Redesigning a Minibinder Against a MarR Family Protein

The target is a MarR family protein from Chloroflexota, possibly one domain of it, with the sequence: MAEWSLFTNHANVLLAITRNPDIRLRELAAEVGISERAVKRIVADLERAGYLQRERHGRRNHYQINTEAAVATPIARGVHLGALITALLPMIAQSI
The starting binder, a minibinder of 81 residues, has the sequence: SMLLSFDKADEFFAAMDKLSKGFDPKEAKEAKDYLKEEAKKYGARYKINATKDKDGNDILAFALMLKNGNIAAFALLQSKH

The predicted pose of the binder on its target:
Amino acid sequence: MAEWSLFTNHANVLLAITRNPDIRLRELAAEVGISERAVKRIVADLERAGYLQRERHGRRNHYQINTEAAVATPIARGVHLGALITALLPMIAQSI
Amino acid sequence: SMLLSFDKADEFFAAMDKLSKGFDPKEAKEAKDYLKEEAKKYGARYKINATKDKDGNDILAFALMLKNGNIAAFALLQSKH
């Protein structure tokens, strides 16, 4: 079980990765509106919590989302990650 | 699923009260109190998504939106079946 809560930028990073599992770090930073260093820290937090796994494929990462992970934040208590993604993904803007 | 957007906080919270009646009242109050505090910091736009998970459980999500289209704050309720 994760020891930390899912913060808003953690959610925004997770949703962006869901849309593009091959997203590059600088693209992810631009989409969420934070620095690459902040993105690297957030991705590490998400991986440590078991919400995603990453594999390096050449110069980029490929991400797999663990939709069965239990979300430990009070504002989504009892929800699995897949349900959170299903509910939130339609709310954010999409790239053309 | 049903995705609703609001430009006014009072309309958003009224819809939240109405839509959350089928969920745990303690969790619904916690979500509302949290988002009322967050709304003091943010936002011109609000969204609600009423949908289901892969197992058919009802999910009700509430979000305050940033101008860039990202989420500023959110809360979810789930009703198990």
Nothing described here was made or tested in a laboratory; the structures are computed models, and every effect on binding is a prediction.

1. The first mutation was N70Y, in a loop of the binder, and it was predicted to improve binding over the starting design. The binder's Asn70 had packed on the target's Asn12 and hydrogen-bonded to the backbone of Glu31. Tyr70 packed on Asn12, Ala16, Glu31, Val32 and Ile92, and hydrogen-bonded to Arg19 and Glu31. Nearby, the binder's Asn68 gained a hydrogen bond to the backbone of Val32, and Ile71 gained packing on Thr8. A likely reason is that tyrosine offers a broad aromatic surface while keeping a polar group. N70Y was carried forward.

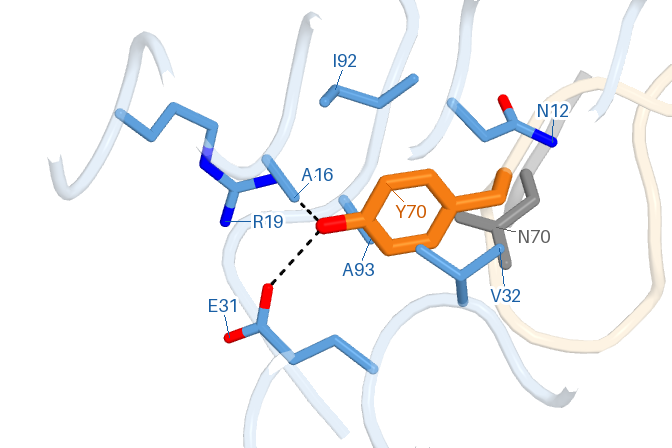
N70Y in close-up, with the old side chain in gray, the new one in orange, and the target's Asn12, Ala16, Arg19, Glu31, Val32, Ile92 and Ala93 in blue. Each close-up shows one of several predicted models, with close polar atoms joined by dashes; some don't hold up in repeat predictions, and the text doesn't count them.

2. Next came L76D, on the binder's fourth strand, and the variant ranked far worse than the best design so far. Leu76 had packed on the target's Ala76 and Leu84, while its backbone paired with that of Ile75. With Asp76 the model gave no dependable placement of the binder, so no new contacts can be read. The probable problem is a negative charge set against a nonpolar surface. The mutation was dropped.

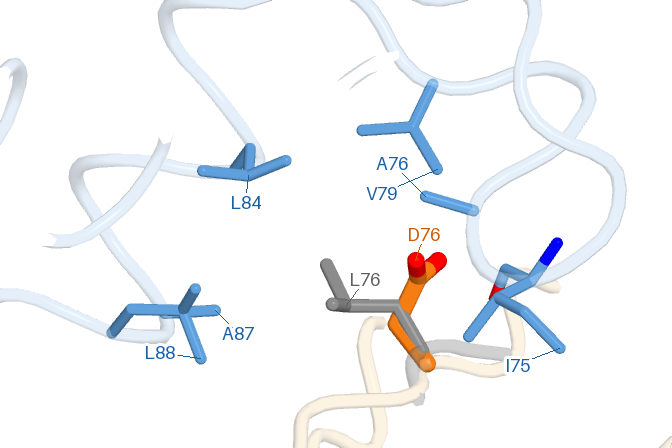
L76D, with the variant laid onto the earlier design's pose, near the target's Ile75, Ala76, Val79, Leu84, Ala87 and Leu88.

3. M65E, on the third strand, was predicted to impair binding severely. In the best design so far, the binder's Met65 packed on the target's Met91, one nonpolar side chain against another. The model could not place the Glu65 variant reliably, which leaves its contacts unknown. A charged group probably suits the neighborhood of Met91 poorly. Methionine stayed at position 65.

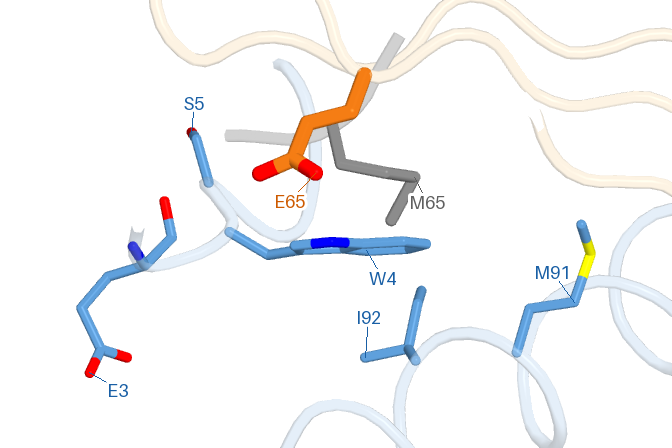
M65E in close-up, with the target's Glu3, Trp4, Ser5, Met91 and Ile92.

4. The mutation A72E, at the fourth strand, left the predicted ranking about where it was. Ala72 had made only marginal contact with the target's Thr8. In the variant, the backbone of Glu72 hydrogen-bonded to Thr8, but the longer, charged side chain gained no listed contact of its own. That may be why so large a change in chemistry mattered so little here. The best design so far kept its alanine.

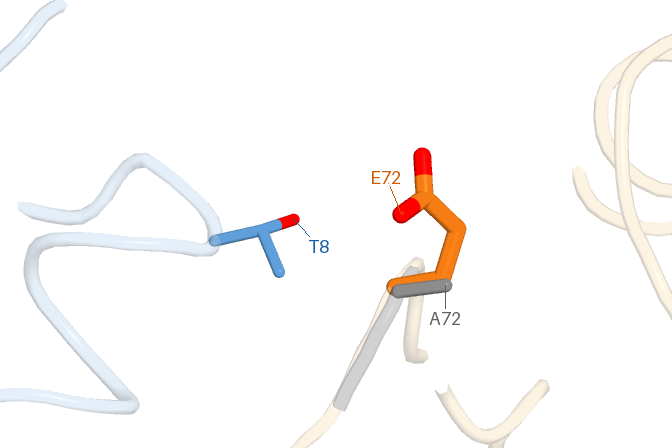
A72E in close-up, with the target's Thr8.

5. Position 65 was changed again, this time by M65W, and the result was roughly level with the best design so far. Met65 had packed on the target's Met91; Trp65 instead hydrogen-bonded to the backbone of that residue. The binder's Ala61 gained packing on Ala87. Against this, Leu3 lost its packing on Pro90, Asn68 its hydrogen bond to the backbone of Val32, and Tyr70 its packing on Ala16. These gains and losses may have offset one another. The mutation was not kept.

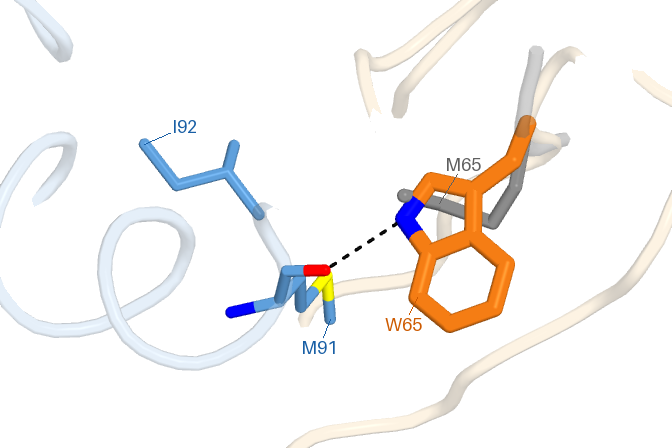
M65W in close-up, with the target's Met91 and Ile92.

6. K47R, on the second strand, brought no real change in predicted binding. Lys47 packed on the target's Met91 and hydrogen-bonded to its backbone, and Arg47 did both as well. The two side chains are long and positively charged, so the swap probably preserved what the position already supplied. Lysine was retained.

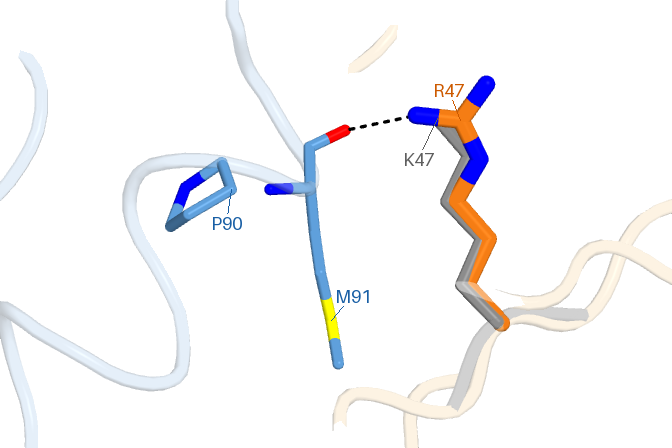
K47R in close-up, with the target's Pro90 and Met91.

7. With A31Y, on the binder's second helix, the design ranked better than the best so far. Ala31 had no steady contact with the target, whereas Tyr31 packed on Ile75. The binder's Phe74 also gained packing on Ile75. The likely benefit is that a large aromatic side chain reached a nonpolar residue that the small alanine did not. A31Y joined N70Y in the best design so far.

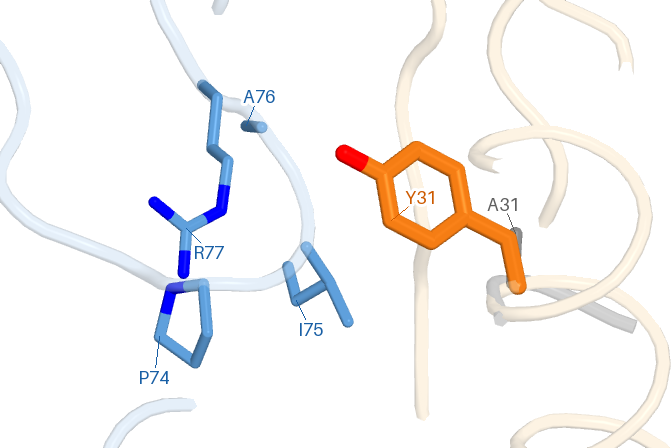
A31Y in close-up, with the target's Pro74, Ile75, Ala76 and Arg77.

8. Shortening a side chain on the fourth strand, F74V was predicted to impair binding by a large margin. Phe74 had packed on four target residues: Ala11, Ile75, Leu84 and Leu88. Val74 kept only the contact with Leu88. Valine is nonpolar too, so the loss is more plausibly one of size and aromatic surface than of polarity. Phenylalanine remained.

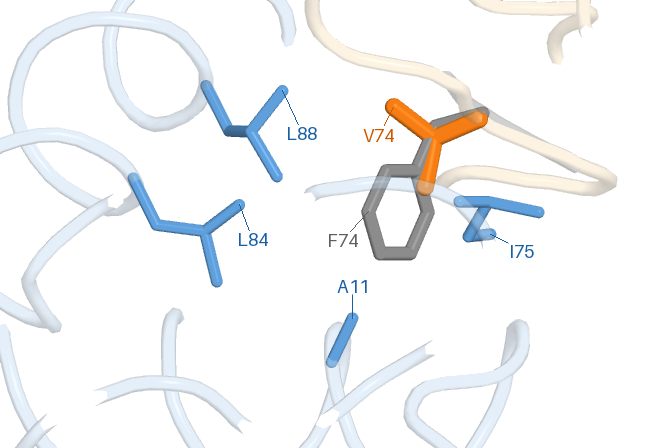
F74V in close-up, with the target's Ala11, Ile75, Leu84 and Leu88.

9. A63W, on the third strand, ranked far worse. The binder's Ala63 had packed on the target's Met91. For Trp63 the model produced no trustworthy arrangement of the two proteins, so its contacts cannot be compared. Tryptophan is much larger than alanine, and there was probably too little room for it at this position. The alanine was restored.

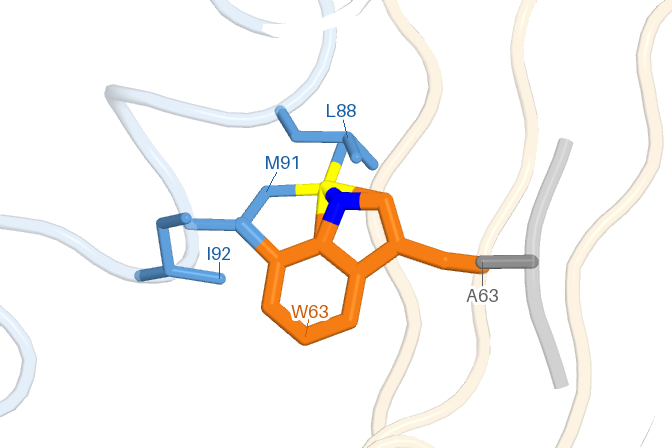
A63W in close-up, with the target's Leu88, Met91 and Ile92.

10. Also on the third strand, A61K caused a large predicted loss of binding. Ala61 had lain close to the target's Ala87, Leu88 and Met91, touching each only lightly. The Lys61 variant had no reliable modelled pose. A long, positively charged side chain is likely to be unwelcome among these nonpolar residues, even though the alanine it replaced made little contact. The best design so far was unchanged.

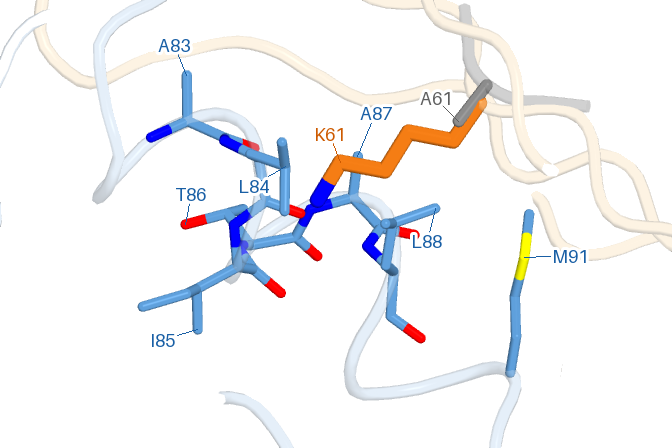
A61K, with the variant laid onto the earlier design's pose, near the target's Ala83, Leu84, Ile85, Thr86, Ala87, Leu88 and Met91.

11. F74M returned to the position examined in step 8, and it too ranked far worse than the best design so far. Phe74 had its packing on Ala11, Ile75, Leu84 and Leu88; with Met74, the model no longer settled on a confident complex. Methionine is nonpolar and fairly large but lacks an aromatic ring, which suggests that the ring itself matters here. Phe74 stayed in place.

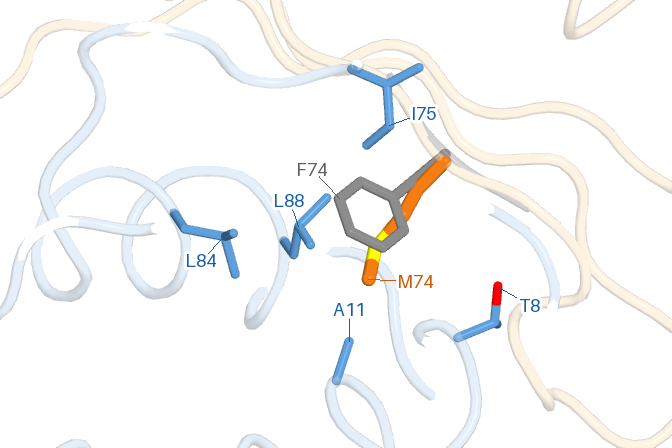
F74M, with the variant laid onto the earlier design's pose, near the target's Thr8, Ala11, Ile75, Leu84 and Leu88.

12. L76W, the second mutation at position 76, was expected to weaken binding greatly. Trp76 still packed on the target's Ala76, Val79 and Leu84, as Leu76 had, but the backbone pairing with Ile75 was gone. Two neighboring contacts also disappeared: the binder's Tyr34 on Trp4, and Gln78 on Val79. The bulk of tryptophan may have disturbed its surroundings. Leucine was kept.

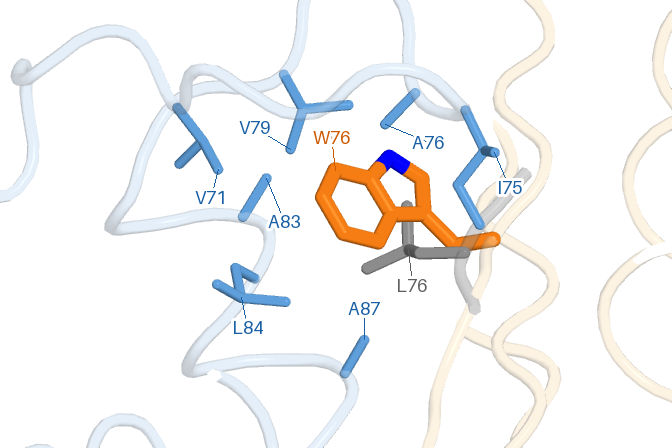
L76W in close-up, with the target's Val71, Ile75, Ala76, Val79, Ala83, Leu84 and Ala87.

13. A75M, on the fourth strand, ranked about the same as the best design so far. Ala75 had only brushed the target's Ile75, and Met75 packed on it. The added nonpolar contact did not translate into a predicted gain, and the contacts do not show why. The mutation was not carried forward.

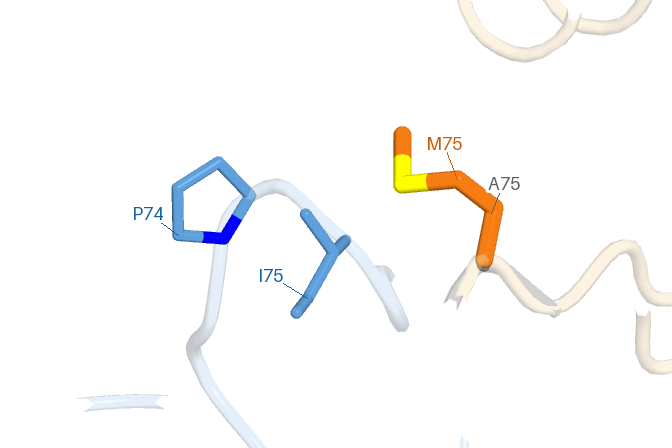
A75M in close-up, with the target's Pro74 and Ile75.

14. Q78V, near the end of the fourth strand, was predicted to improve binding. Both Gln78 and Val78 packed on the target's Val79. Elsewhere, the binder's Leu76 gained packing on Leu88, while Tyr34 lost its contact with Trp4. A nonpolar side chain probably suits Val79 better than a polar one does. The best design so far now carried N70Y, A31Y and Q78V.

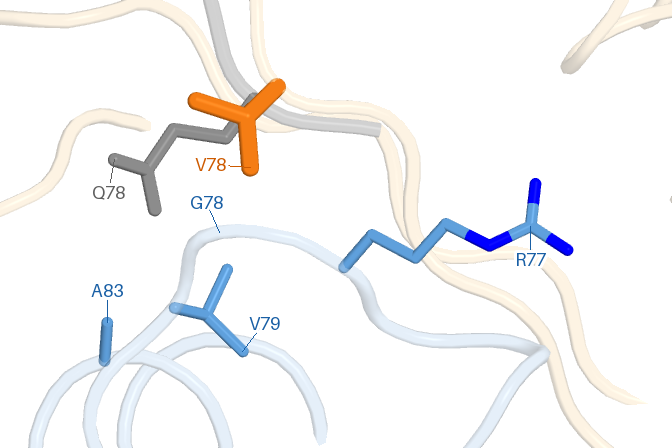
Q78V in close-up, with the target's Arg77, Gly78, Val79 and Ala83.

15. A third mutation at position 65, M65F, ranked far worse. Phe65 still packed on the target's Met91, as Met65 had, and the binder's Asn49 gained packing on the same residue. Leu3, however, lost its packing on Pro90. That loss also accompanied M65W, which ranked about level, so it cannot by itself account for the result. The contacts leave this outcome largely unexplained. Met65 was retained.

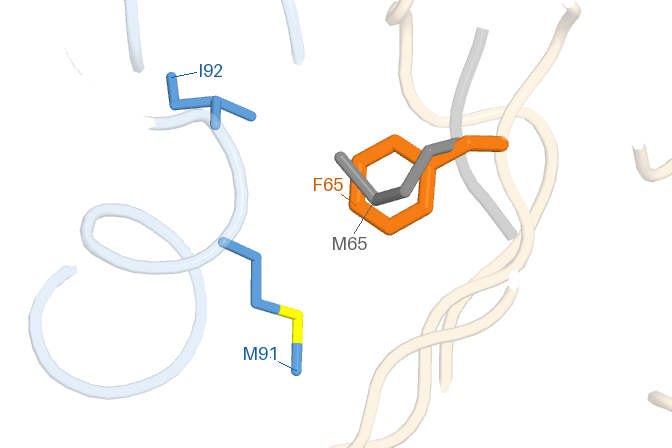
M65F in close-up, with the target's Met91 and Ile92.

16. The last mutation, F74Y, made little difference to predicted binding. Tyr74 kept the packing of Phe74 on Ala11, Ile75, Leu84 and Leu88, and added a hydrogen bond to the backbone of Leu6. The cost of placing a polar group among nonpolar residues may have cancelled the benefit of that bond. The mutation was not adopted.

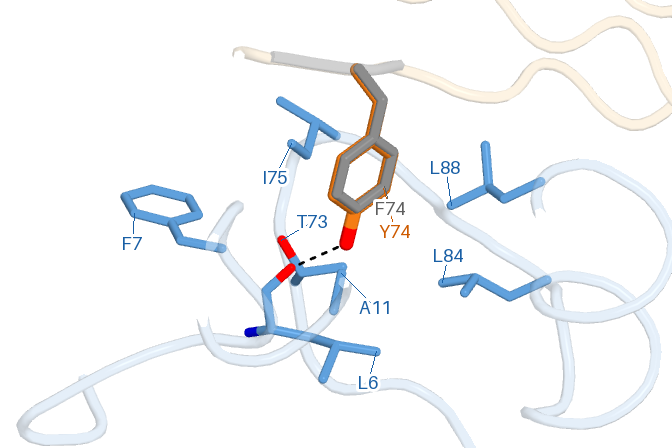
F74Y in close-up, with the target's Leu6, Phe7, Ala11, Thr73, Ile75, Leu84 and Leu88.

The best design overall was therefore the one from step 14, with N70Y, A31Y and Q78V, and it was predicted to rank far better than the starting design. Its sequence is: SMLLSFDKADEFFAAMDKLSKGFDPKEAKEYKDYLKEEAKKYGARYKINATKDKDGNDILAFALMLKNGYIAAFALLVSKH

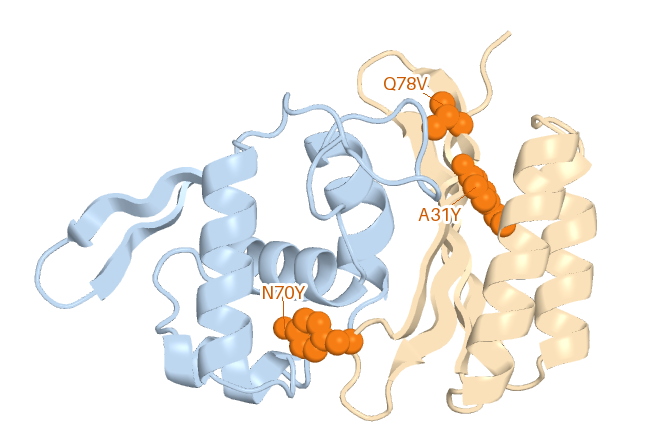
The whole final complex, with the target in pale blue, the binder in pale orange, and the side chains that differ from the start as orange spheres.

What this target wants from a binder, as far as the predictions go, is a nonpolar core with well-chosen polar contacts around it. At the center is position 74, facing Ala11, Ile75, Leu84 and Leu88: the predictions favor an aromatic side chain, with phenylalanine and tyrosine about equal and valine and methionine much worse. Position 76 favors leucine over both a charged aspartate and a bulky tryptophan.

Around that core, tyrosine is favored at position 70, beside Asn12, Glu31 and Ile92, and at position 31, against Ile75. Valine is favored over glutamine at position 78, next to Val79. Positions 61 and 63 are best left as small alanines: lysine at the first and tryptophan at the second were both predicted to be very harmful. At position 65, near Met91, glutamate should be avoided, but no simple rule of size or aromaticity covers the rest, since tryptophan was tolerated and phenylalanine was not.

Position 47 accepts either lysine or arginine, and positions 72 and 75 tolerated the one change tried at each. The modelled salt bridges from the binder's Glu27 and Glu30 to Arg77, and from Lys54 to Glu68, are reasonable to keep, although no mutation tested them. Above all, the predictions advise against putting charge into the nonpolar center, and against counting a new contact as a gain in itself.